# Fitting a helical minibinder to a red clover cystatin-domain protein

A methionine on one strand of the target offers a binder two kinds of contact: a nonpolar side chain to lean against and a backbone open to hydrogen bonding. It belongs to a cystatin domain-containing protein from *Trifolium pratense*, which a 90-residue minibinder faces with its second and third helices. All structures here are predictions, and every effect on binding is computed from them rather than measured.

Target sequence: MARTPARKPNPPPRRGQKYAFITLNQVFNANFARKYNVSFCAVRCDNPRESDRLKKCSALAIANYNMLKGTHYQFVNVEMATYEIVAGTIYHITFKARNAENENECSSFQATMFHNKSIRKVMYIRKKGSRNW

Starting binder: MTLKEYLKNEKNRKDYKRFVKAIGNDKEFLKALKEHYKQKEKELEEAPKGDKEKREELENQLDQLADDIEFVKQRIVNTIKLIMMSVALQ

In silico complex, binder last:
Amino acid sequence: MARTPARKPNPPPRRGQKYAFITLNQVFNANFARKYNVSFCAVRCDNPRESDRLKKCSALAIANYNMLKGTHYQFVNVEMATYEIVAGTIYHITFKARNAENENECSSFQATMFHNKSIRKVMYIRKKGSRNW
Amino acid sequence: MTLKEYLKNEKNRKDYKRFVKAIGNDKEFLKALKEHYKQKEKELEEAPKGDKEKREELENQLDQLADDIEFVKQRIVNTIKLIMMSVALQ
């Protein structure tokens, strides 16, 4: 993975936080990772090896979501991703999937995936915007 | 294989230590998030009921903290499962 050579500023604290906590949405935000000095990096989605890996991870993640929720979303494409290294790679992927039961619904999902040569595991998944109006 | 047997291998010991360190960091982070959530709950309880903008802002902050808390909780649980899977696959 290519990194920017320029020193990035530390992220600003969230309003009302005593410490600079990294939020869920910031962890998934590749632009945030490019801009600020954080422990996670933007994935280069134009890299074919990484692109293929992200697609496979996203397909597993949406299959897991479907099993847990009784839904039939079908993977469409990766929108962006970040990664960090913890005895393997943790990917934080934002991707789109289409509801097979409502073809007009194409929703964004956020999944955290662990990957190494032996394990590919869904660590977290949610449908984006499900809690807001 | 047992965890004791798994840890006889140097690479496995290093991987295990990295997972354990990540869990420890997340437990500290989770504690701080929960404390911050309680502070915001108190602020909402004490906020003037007529100040709709302040109350809505505090409610949005609580929603964001709840999301962050759930994320960290899931990461802890799944990091433990990753250790278990790593041992089982050896």

Every mutation is in the binder. Each variant is built from and compared with the reference, the best design so far, which is initially the starting binder.

## Helix 3 and the target's strands

Q: What does Asn78→Val do in helix 3?

A: Predicted affinity falls sharply. Binder Asn78 lies against target Lys121 and Met123, hydrogen bonding to the lysine and to the methionine's backbone. Valine's side chain cannot make these bonds, which may be why the variant has no reliably predicted binding position.

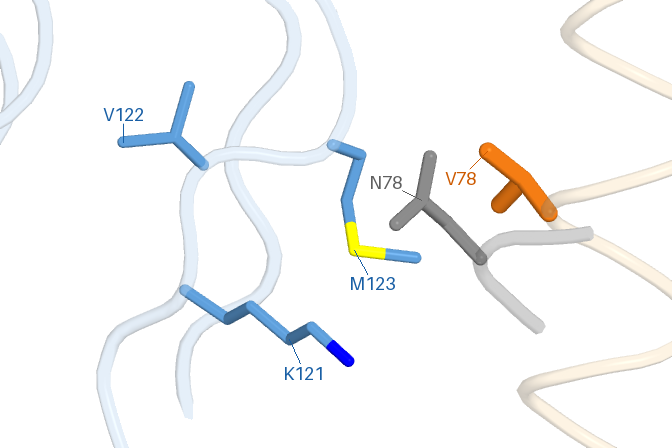
Asn78→Val, with the old side chain in gray, the new one in orange, and target Lys121, Val122 and Met123 in blue. These views use one predicted model apiece and draw its polar contacts as dashes; the description keeps to bonds found in a majority of the models.

Q: How does Phe71→Arg fare?

A: The predicted effect is strongly negative. Binder Phe71 rests against target Leu24 and Tyr124, spanning a helix and a strand. Arginine brings a charge to this largely nonpolar patch, a likely mismatch, and the modelled complex becomes uncertain.

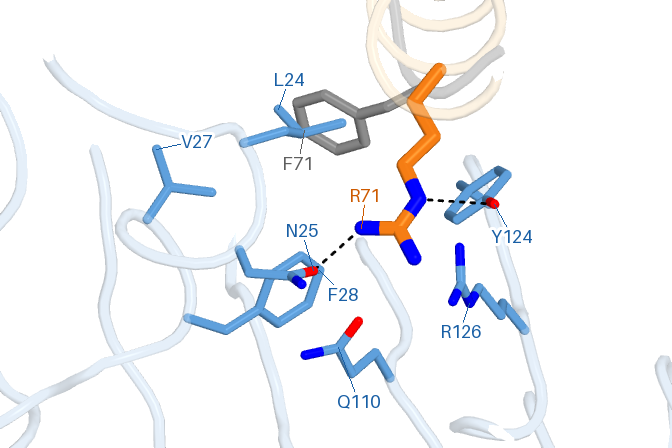
Phe71→Arg among target residues including Leu24, Val27, Phe28 and Tyr124.

Q: What follows from Ser86→Val, near the end of the helix?

A: Predicted affinity falls a long way. Binder Ser86 only grazes target Ile119, yet the valine variant cannot be placed on the target with confidence. The contacts do not explain so large a loss.

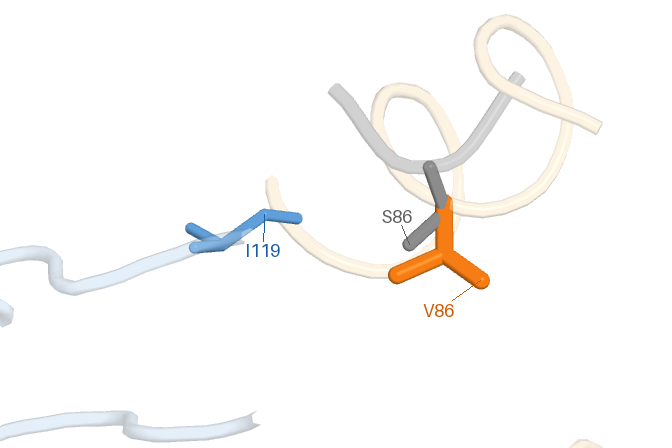
Ser86→Val beside target Ile119.

Q: What happens with an aromatic side chain, in Asn78→Trp?

A: The predicted effect is large and negative, and no dependable complex emerges. Tryptophan can donate a hydrogen bond, but its bulky ring probably cannot reproduce the way asparagine's small amide meets target Lys121 and the Met123 backbone.

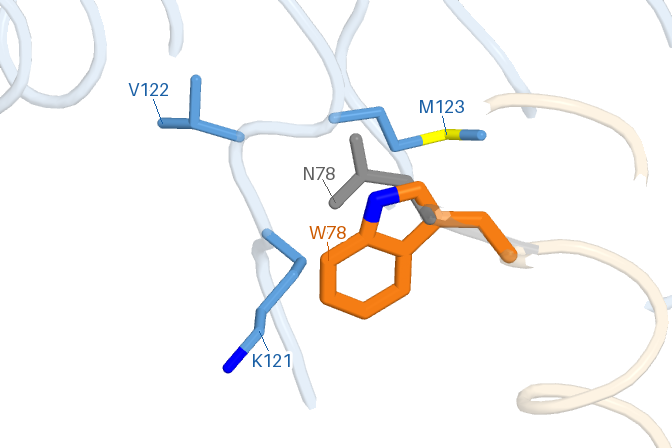
Asn78→Trp with target Lys121, Val122 and Met123.

Q: How does Leu82→Met, an exchange of nonpolar residues, compare?

A: Predicted affinity falls steeply. Binder Leu82 nestles among target Phe114, Ile119, Lys121 and Met123. With methionine the binder's placement is unclear, suggesting that leucine's compact, branched shape matters as well as its hydrophobicity.

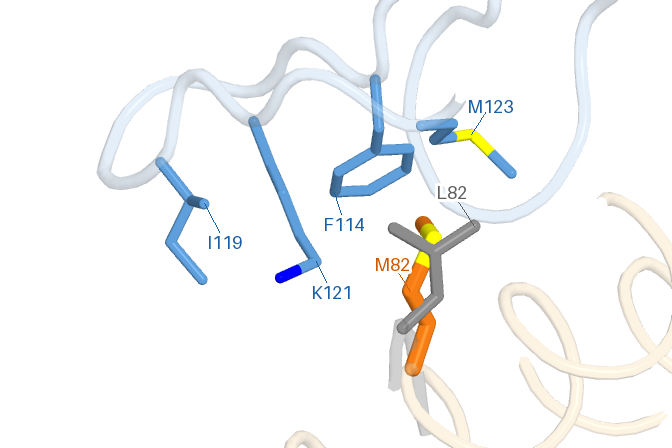
Leu82→Met among target Phe114, Ile119, Lys121 and Met123.

Q: What is the effect of Arg75→Asn?

A: It is predicted to be strongly negative. Binder Arg75 makes only glancing contact with target Glu84 and Met123, which hardly accounts for the loss of a well-defined complex. Its positive charge may complement Glu84 from a distance, as a short, neutral asparagine could not.

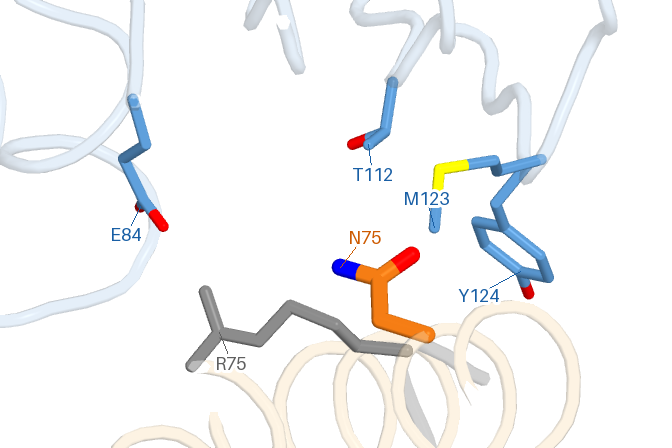
Arg75→Asn near target Glu84, Thr112, Met123 and Tyr124.

Q: Where does Asn78→Tyr leave the design?

A: Predicted affinity falls far below the reference's, with no trustworthy arrangement of the two chains. Tyrosine carries its hydroxyl at the end of a rigid ring, probably too far out to replace asparagine's bonds to target Lys121 and Met123.

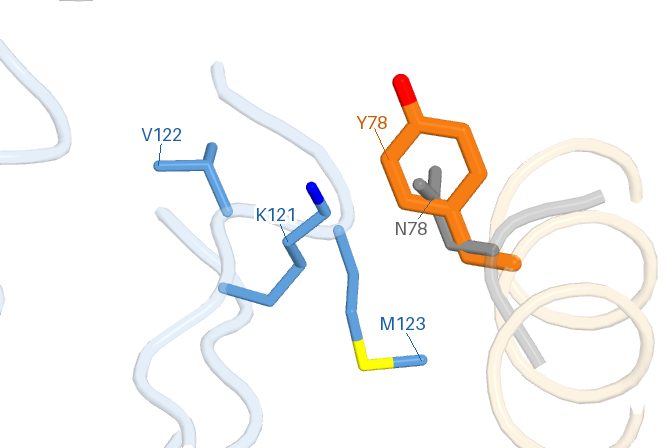
Asn78→Tyr alongside target Lys121, Val122 and Met123.

## Helix 2 and the target's loops

Q: In helix 2, what does Phe29→Val do?

A: The predicted effect is heavily negative. Binder Phe29 leans on target Phe21, pairing aromatic side chains. Valine probably lacks the reach and surface to engage this loop, and the variant finds no convincing position on the target.

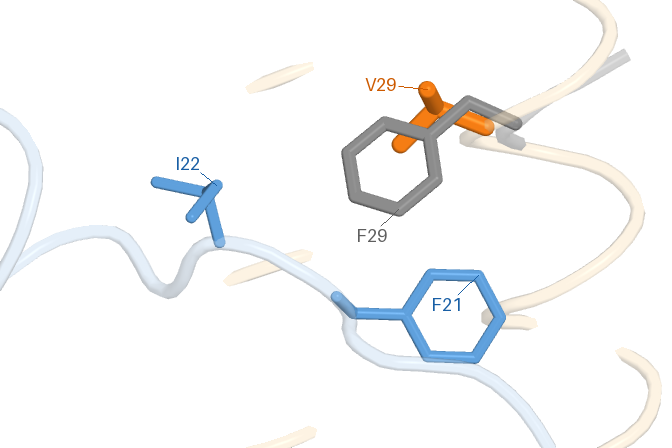
Phe29→Val, overlaid on the reference's pose, with target Phe21 and Ile22.

Q: How does the design respond to Asp15→His?

A: Its predicted affinity falls greatly. Binder Asp15 sits against target Ala87, whereas the histidine variant gives no reliable contacts to compare. Added bulk or lost negative charge could matter, but the original contact does not settle the cause.

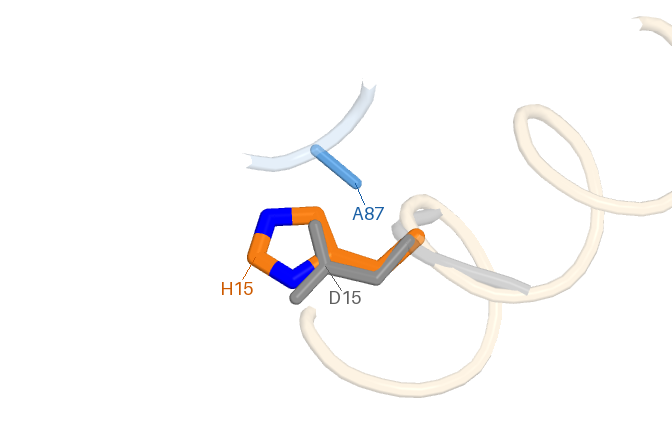
Asp15→His, overlaid on the reference's pose, beside target Ala87.

Q: What comes of trading one ring for another in Phe19→His?

A: A large negative effect is predicted. Binder Phe19 covers a hydrophobic patch of target Val86, Ala87 and Phe114. Histidine is smaller and more polar, so it likely suits that surface poorly, and the binding position becomes doubtful.

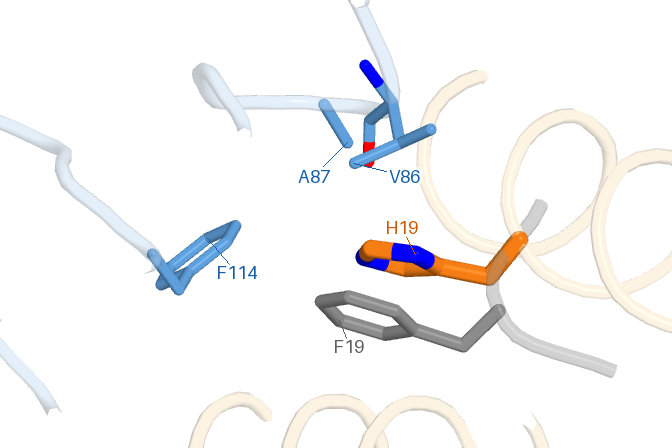
Phe19→His with target Val86, Ala87 and Phe114.

## The later turns of helices 2 and 3

Q: What does Met85→Ser do toward the tip of helix 3?

A: Predicted affinity falls sharply. Binder Met85 lies along target Ile119 and Lys121, whose long hydrocarbon stem also offers nonpolar surface. Short, polar serine presumably leaves that surface uncovered, and no clear complex is predicted.

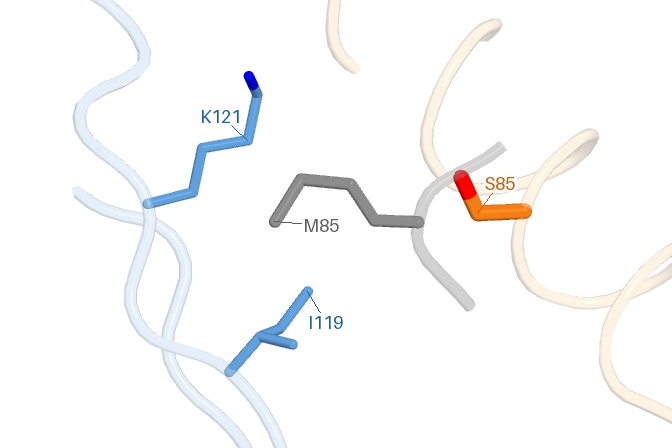
Met85→Ser beside target Ile119 and Lys121.

Q: And a larger residue at the same position, Met85→Trp?

A: The predicted effect is again strongly negative, with the binder's placement unresolved. Taken with serine, this suggests that target Ile119 and Lys121 suit a slender, flexible nonpolar chain better than a short polar group or a broad, rigid ring.

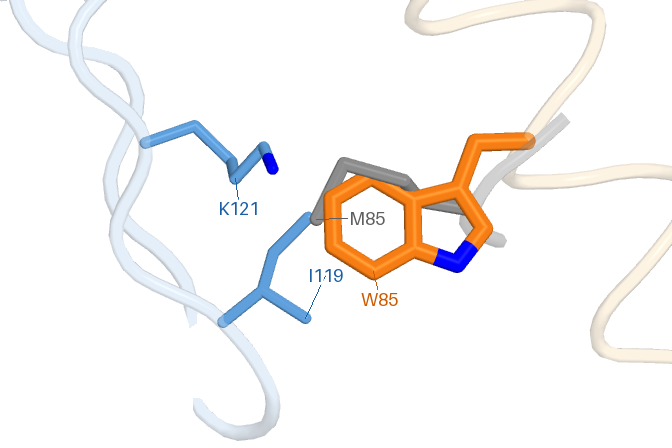
Met85→Trp with target Ile119 and Lys121.

Q: How does His36→Trp, in helix 2, turn out?

A: Predicted affinity falls by a wide margin. Binder His36 has no consistent contact with the target in the reference, and the variant has no dependable binding position. The contacts leave this result unexplained.

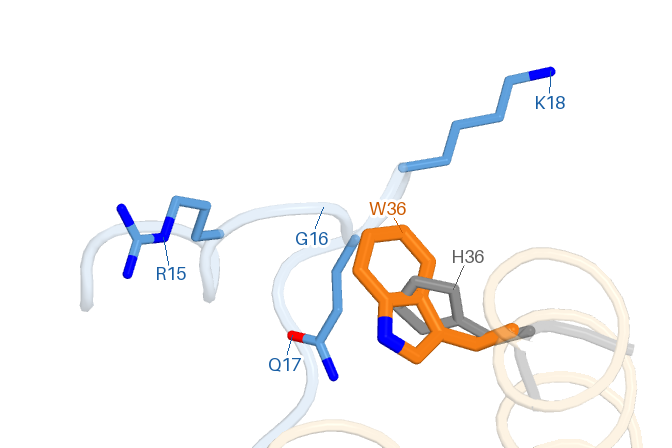
His36→Trp, overlaid on the reference's pose, near target Arg15, Gly16, Gln17 and Lys18.

Q: Back in helix 3, what does a charge do in Asn78→Lys?

A: Its predicted effect is strongly negative, and the complex is poorly defined. The new lysine may be repelled by target Lys121, and it lacks the amide that bonds to the Met123 backbone. Valine, tryptophan, tyrosine and lysine together point to a need for asparagine's short reach and its ability to both donate and accept hydrogen bonds.

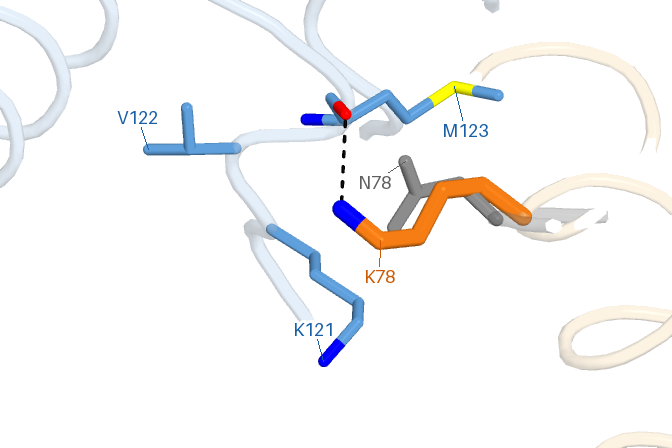
Asn78→Lys next to target Lys121, Val122 and Met123.

Q: What about Leu89→His, at the binder's C-terminal end?

A: Predicted affinity falls steeply. Binder Leu89 joins Leu82 and Met85 in a nonpolar stripe against target Ile119. A polar ring plausibly disrupts that stripe, though the variant's structure is too uncertain to show how. The starting binder remains the reference.

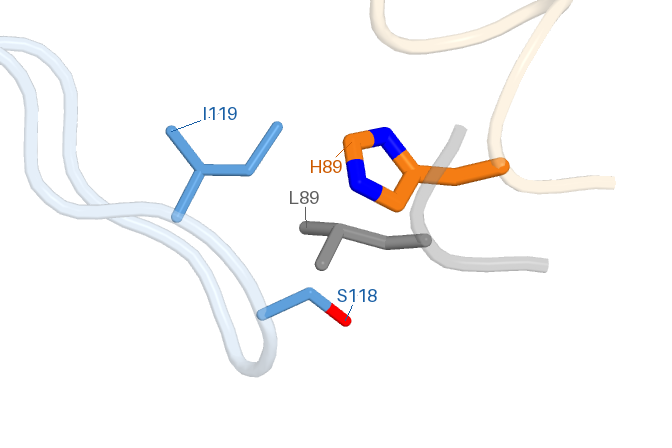
Leu89→His near target Ser118 and Ile119.

## Around target Glu84 and Ala87

Q: What does the charge reversal Arg18→Glu do in helix 2?

A: Predicted affinity rises greatly. Binder Arg18 simply rests on target Ala87, while glutamate keeps that contact and adds a hydrogen bond to the alanine's backbone. A carboxylate can accept a bond from a backbone NH, which arginine's side chain cannot, and this may help seat the binder. Elsewhere, binder Phe71 gains contact with target Val27 and Phe28. The variant becomes the reference, so Glu18 is carried forward.

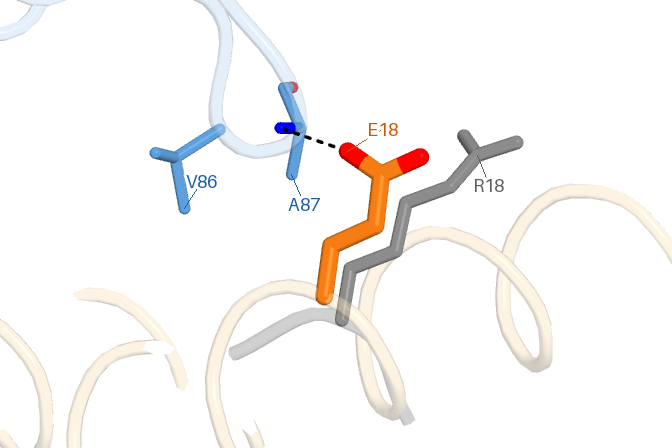
Arg18→Glu beside target Val86 and Ala87.

Q: What does the charge reversal Arg75→Asp do in helix 3?

A: Here the predicted effect is large and negative. In the current reference, binder Arg75 just brushes target His92 and Met123, and with aspartate no credible complex is predicted. Like asparagine, aspartate removes length and positive charge, and it may also repel nearby target Glu84. Arg75 stays.

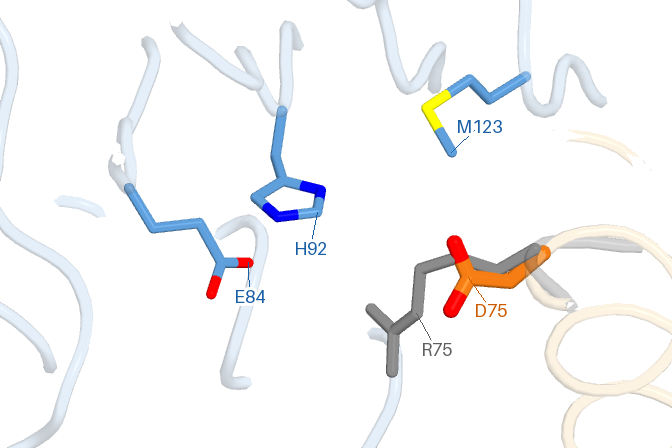
Arg75→Asp, overlaid on the reference's pose, with target Glu84, His92 and Met123.

## The stretch from target Phe21 to Val27

Q: How does Phe29→Trp compare with the reference?

A: The predicted effect is positive. Binder Phe29 touches target Phe21 and Ile22. Tryptophan gives up Phe21, keeps Ile22, reaches Val27 and hydrogen bonds to the Ile22 backbone. Its larger ring and indole NH probably explain the gain, consistent with the loss on shrinking to valine. Binder Ala22 also meets target Val86, and binder Arg75 forms a salt bridge with target Glu84. Trp29 joins Glu18 in the new reference.

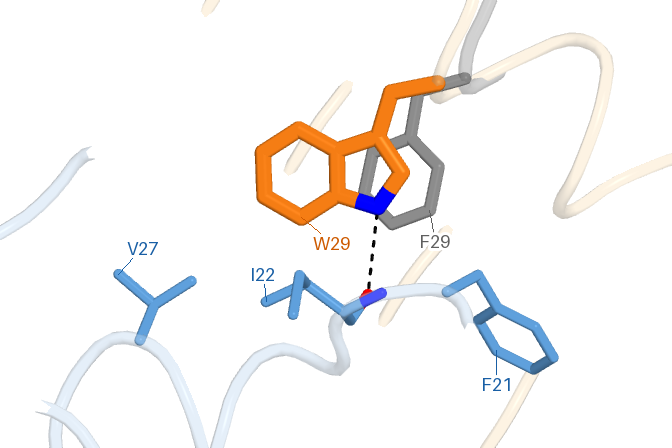
Phe29→Trp with target Phe21, Ile22 and Val27.

Q: What results from Asp68→Ile in helix 3?

A: Predicted affinity is essentially unchanged. Binder Asp68 contacts target Thr23 and hydrogen bonds to the Leu24 backbone, whereas isoleucine just lies against Leu24. Binder Gln64 gains a hydrogen bond to target Arg14, binder Asp67 meets target Leu24, and binder Phe71 meets target His92. However, binder Trp29 loses its hold on target Ile22 and Val27, including its backbone bond. The gains and losses appear to cancel, and the reference keeps Asp68.

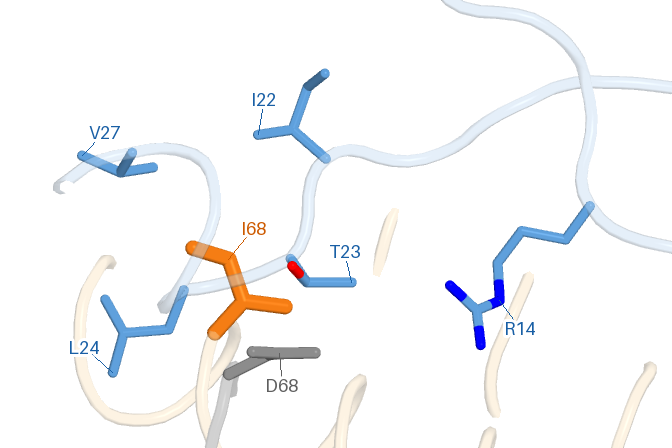
Asp68→Ile with target Arg14, Ile22, Thr23, Leu24 and Val27.

## The whole interface

The best design of the series carries Arg18→Glu/Phe29→Trp. Its predicted affinity is far above that of the starting binder, and its interface is modelled with confidence.

Final binder: MTLKEYLKNEKNRKDYKEFVKAIGNDKEWLKALKEHYKQKEKELEEAPKGDKEKREELENQLDQLADDIEFVKQRIVNTIKLIMMSVALQ

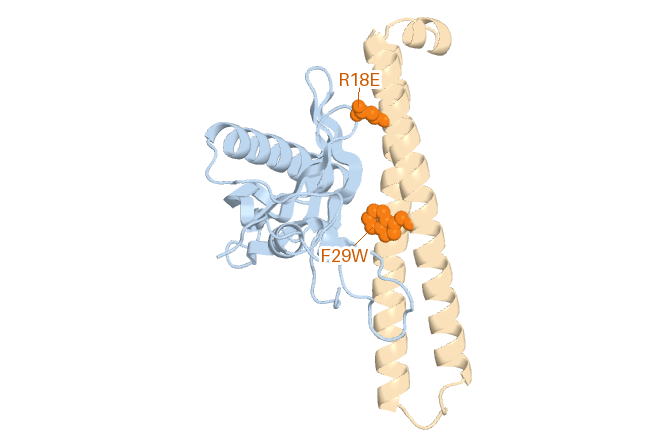
The final complex, with the target in pale blue, the binder in pale orange, and the side chains from Arg18→Glu/Phe29→Trp as orange spheres.

The predictions favor a binder that combines well-fitted nonpolar side chains with hydrogen bonds to the target's backbone. On helix 3, they favor a small amide at position 78 for target Lys121 and Met123, and phenylalanine at 71 for target Leu24, Val27, Phe28 and Tyr124. Binder Leu82, Met85 and Leu89 supply a nonpolar stripe over target Ile119, and a long, positive side chain at 75 complements target Glu84. Position 68 accepts either aspartate or isoleucine.

On helix 2, they favor glutamate at 18 for the backbone of target Ala87, tryptophan at 29 for target Ile22 and Val27, and phenylalanine at 19 for target Val86, Ala87 and Phe114.

They disfavor replacing binder Asn78, putting polar or charged groups at 19, 71, 85 or 89, shrinking 29, reshaping 82 or 85, and removing the positive charge at 75. Sparse contact is no guarantee that a position is free to change, since the mutations at binder Asp15, His36 and Ser86 all bring large predicted losses.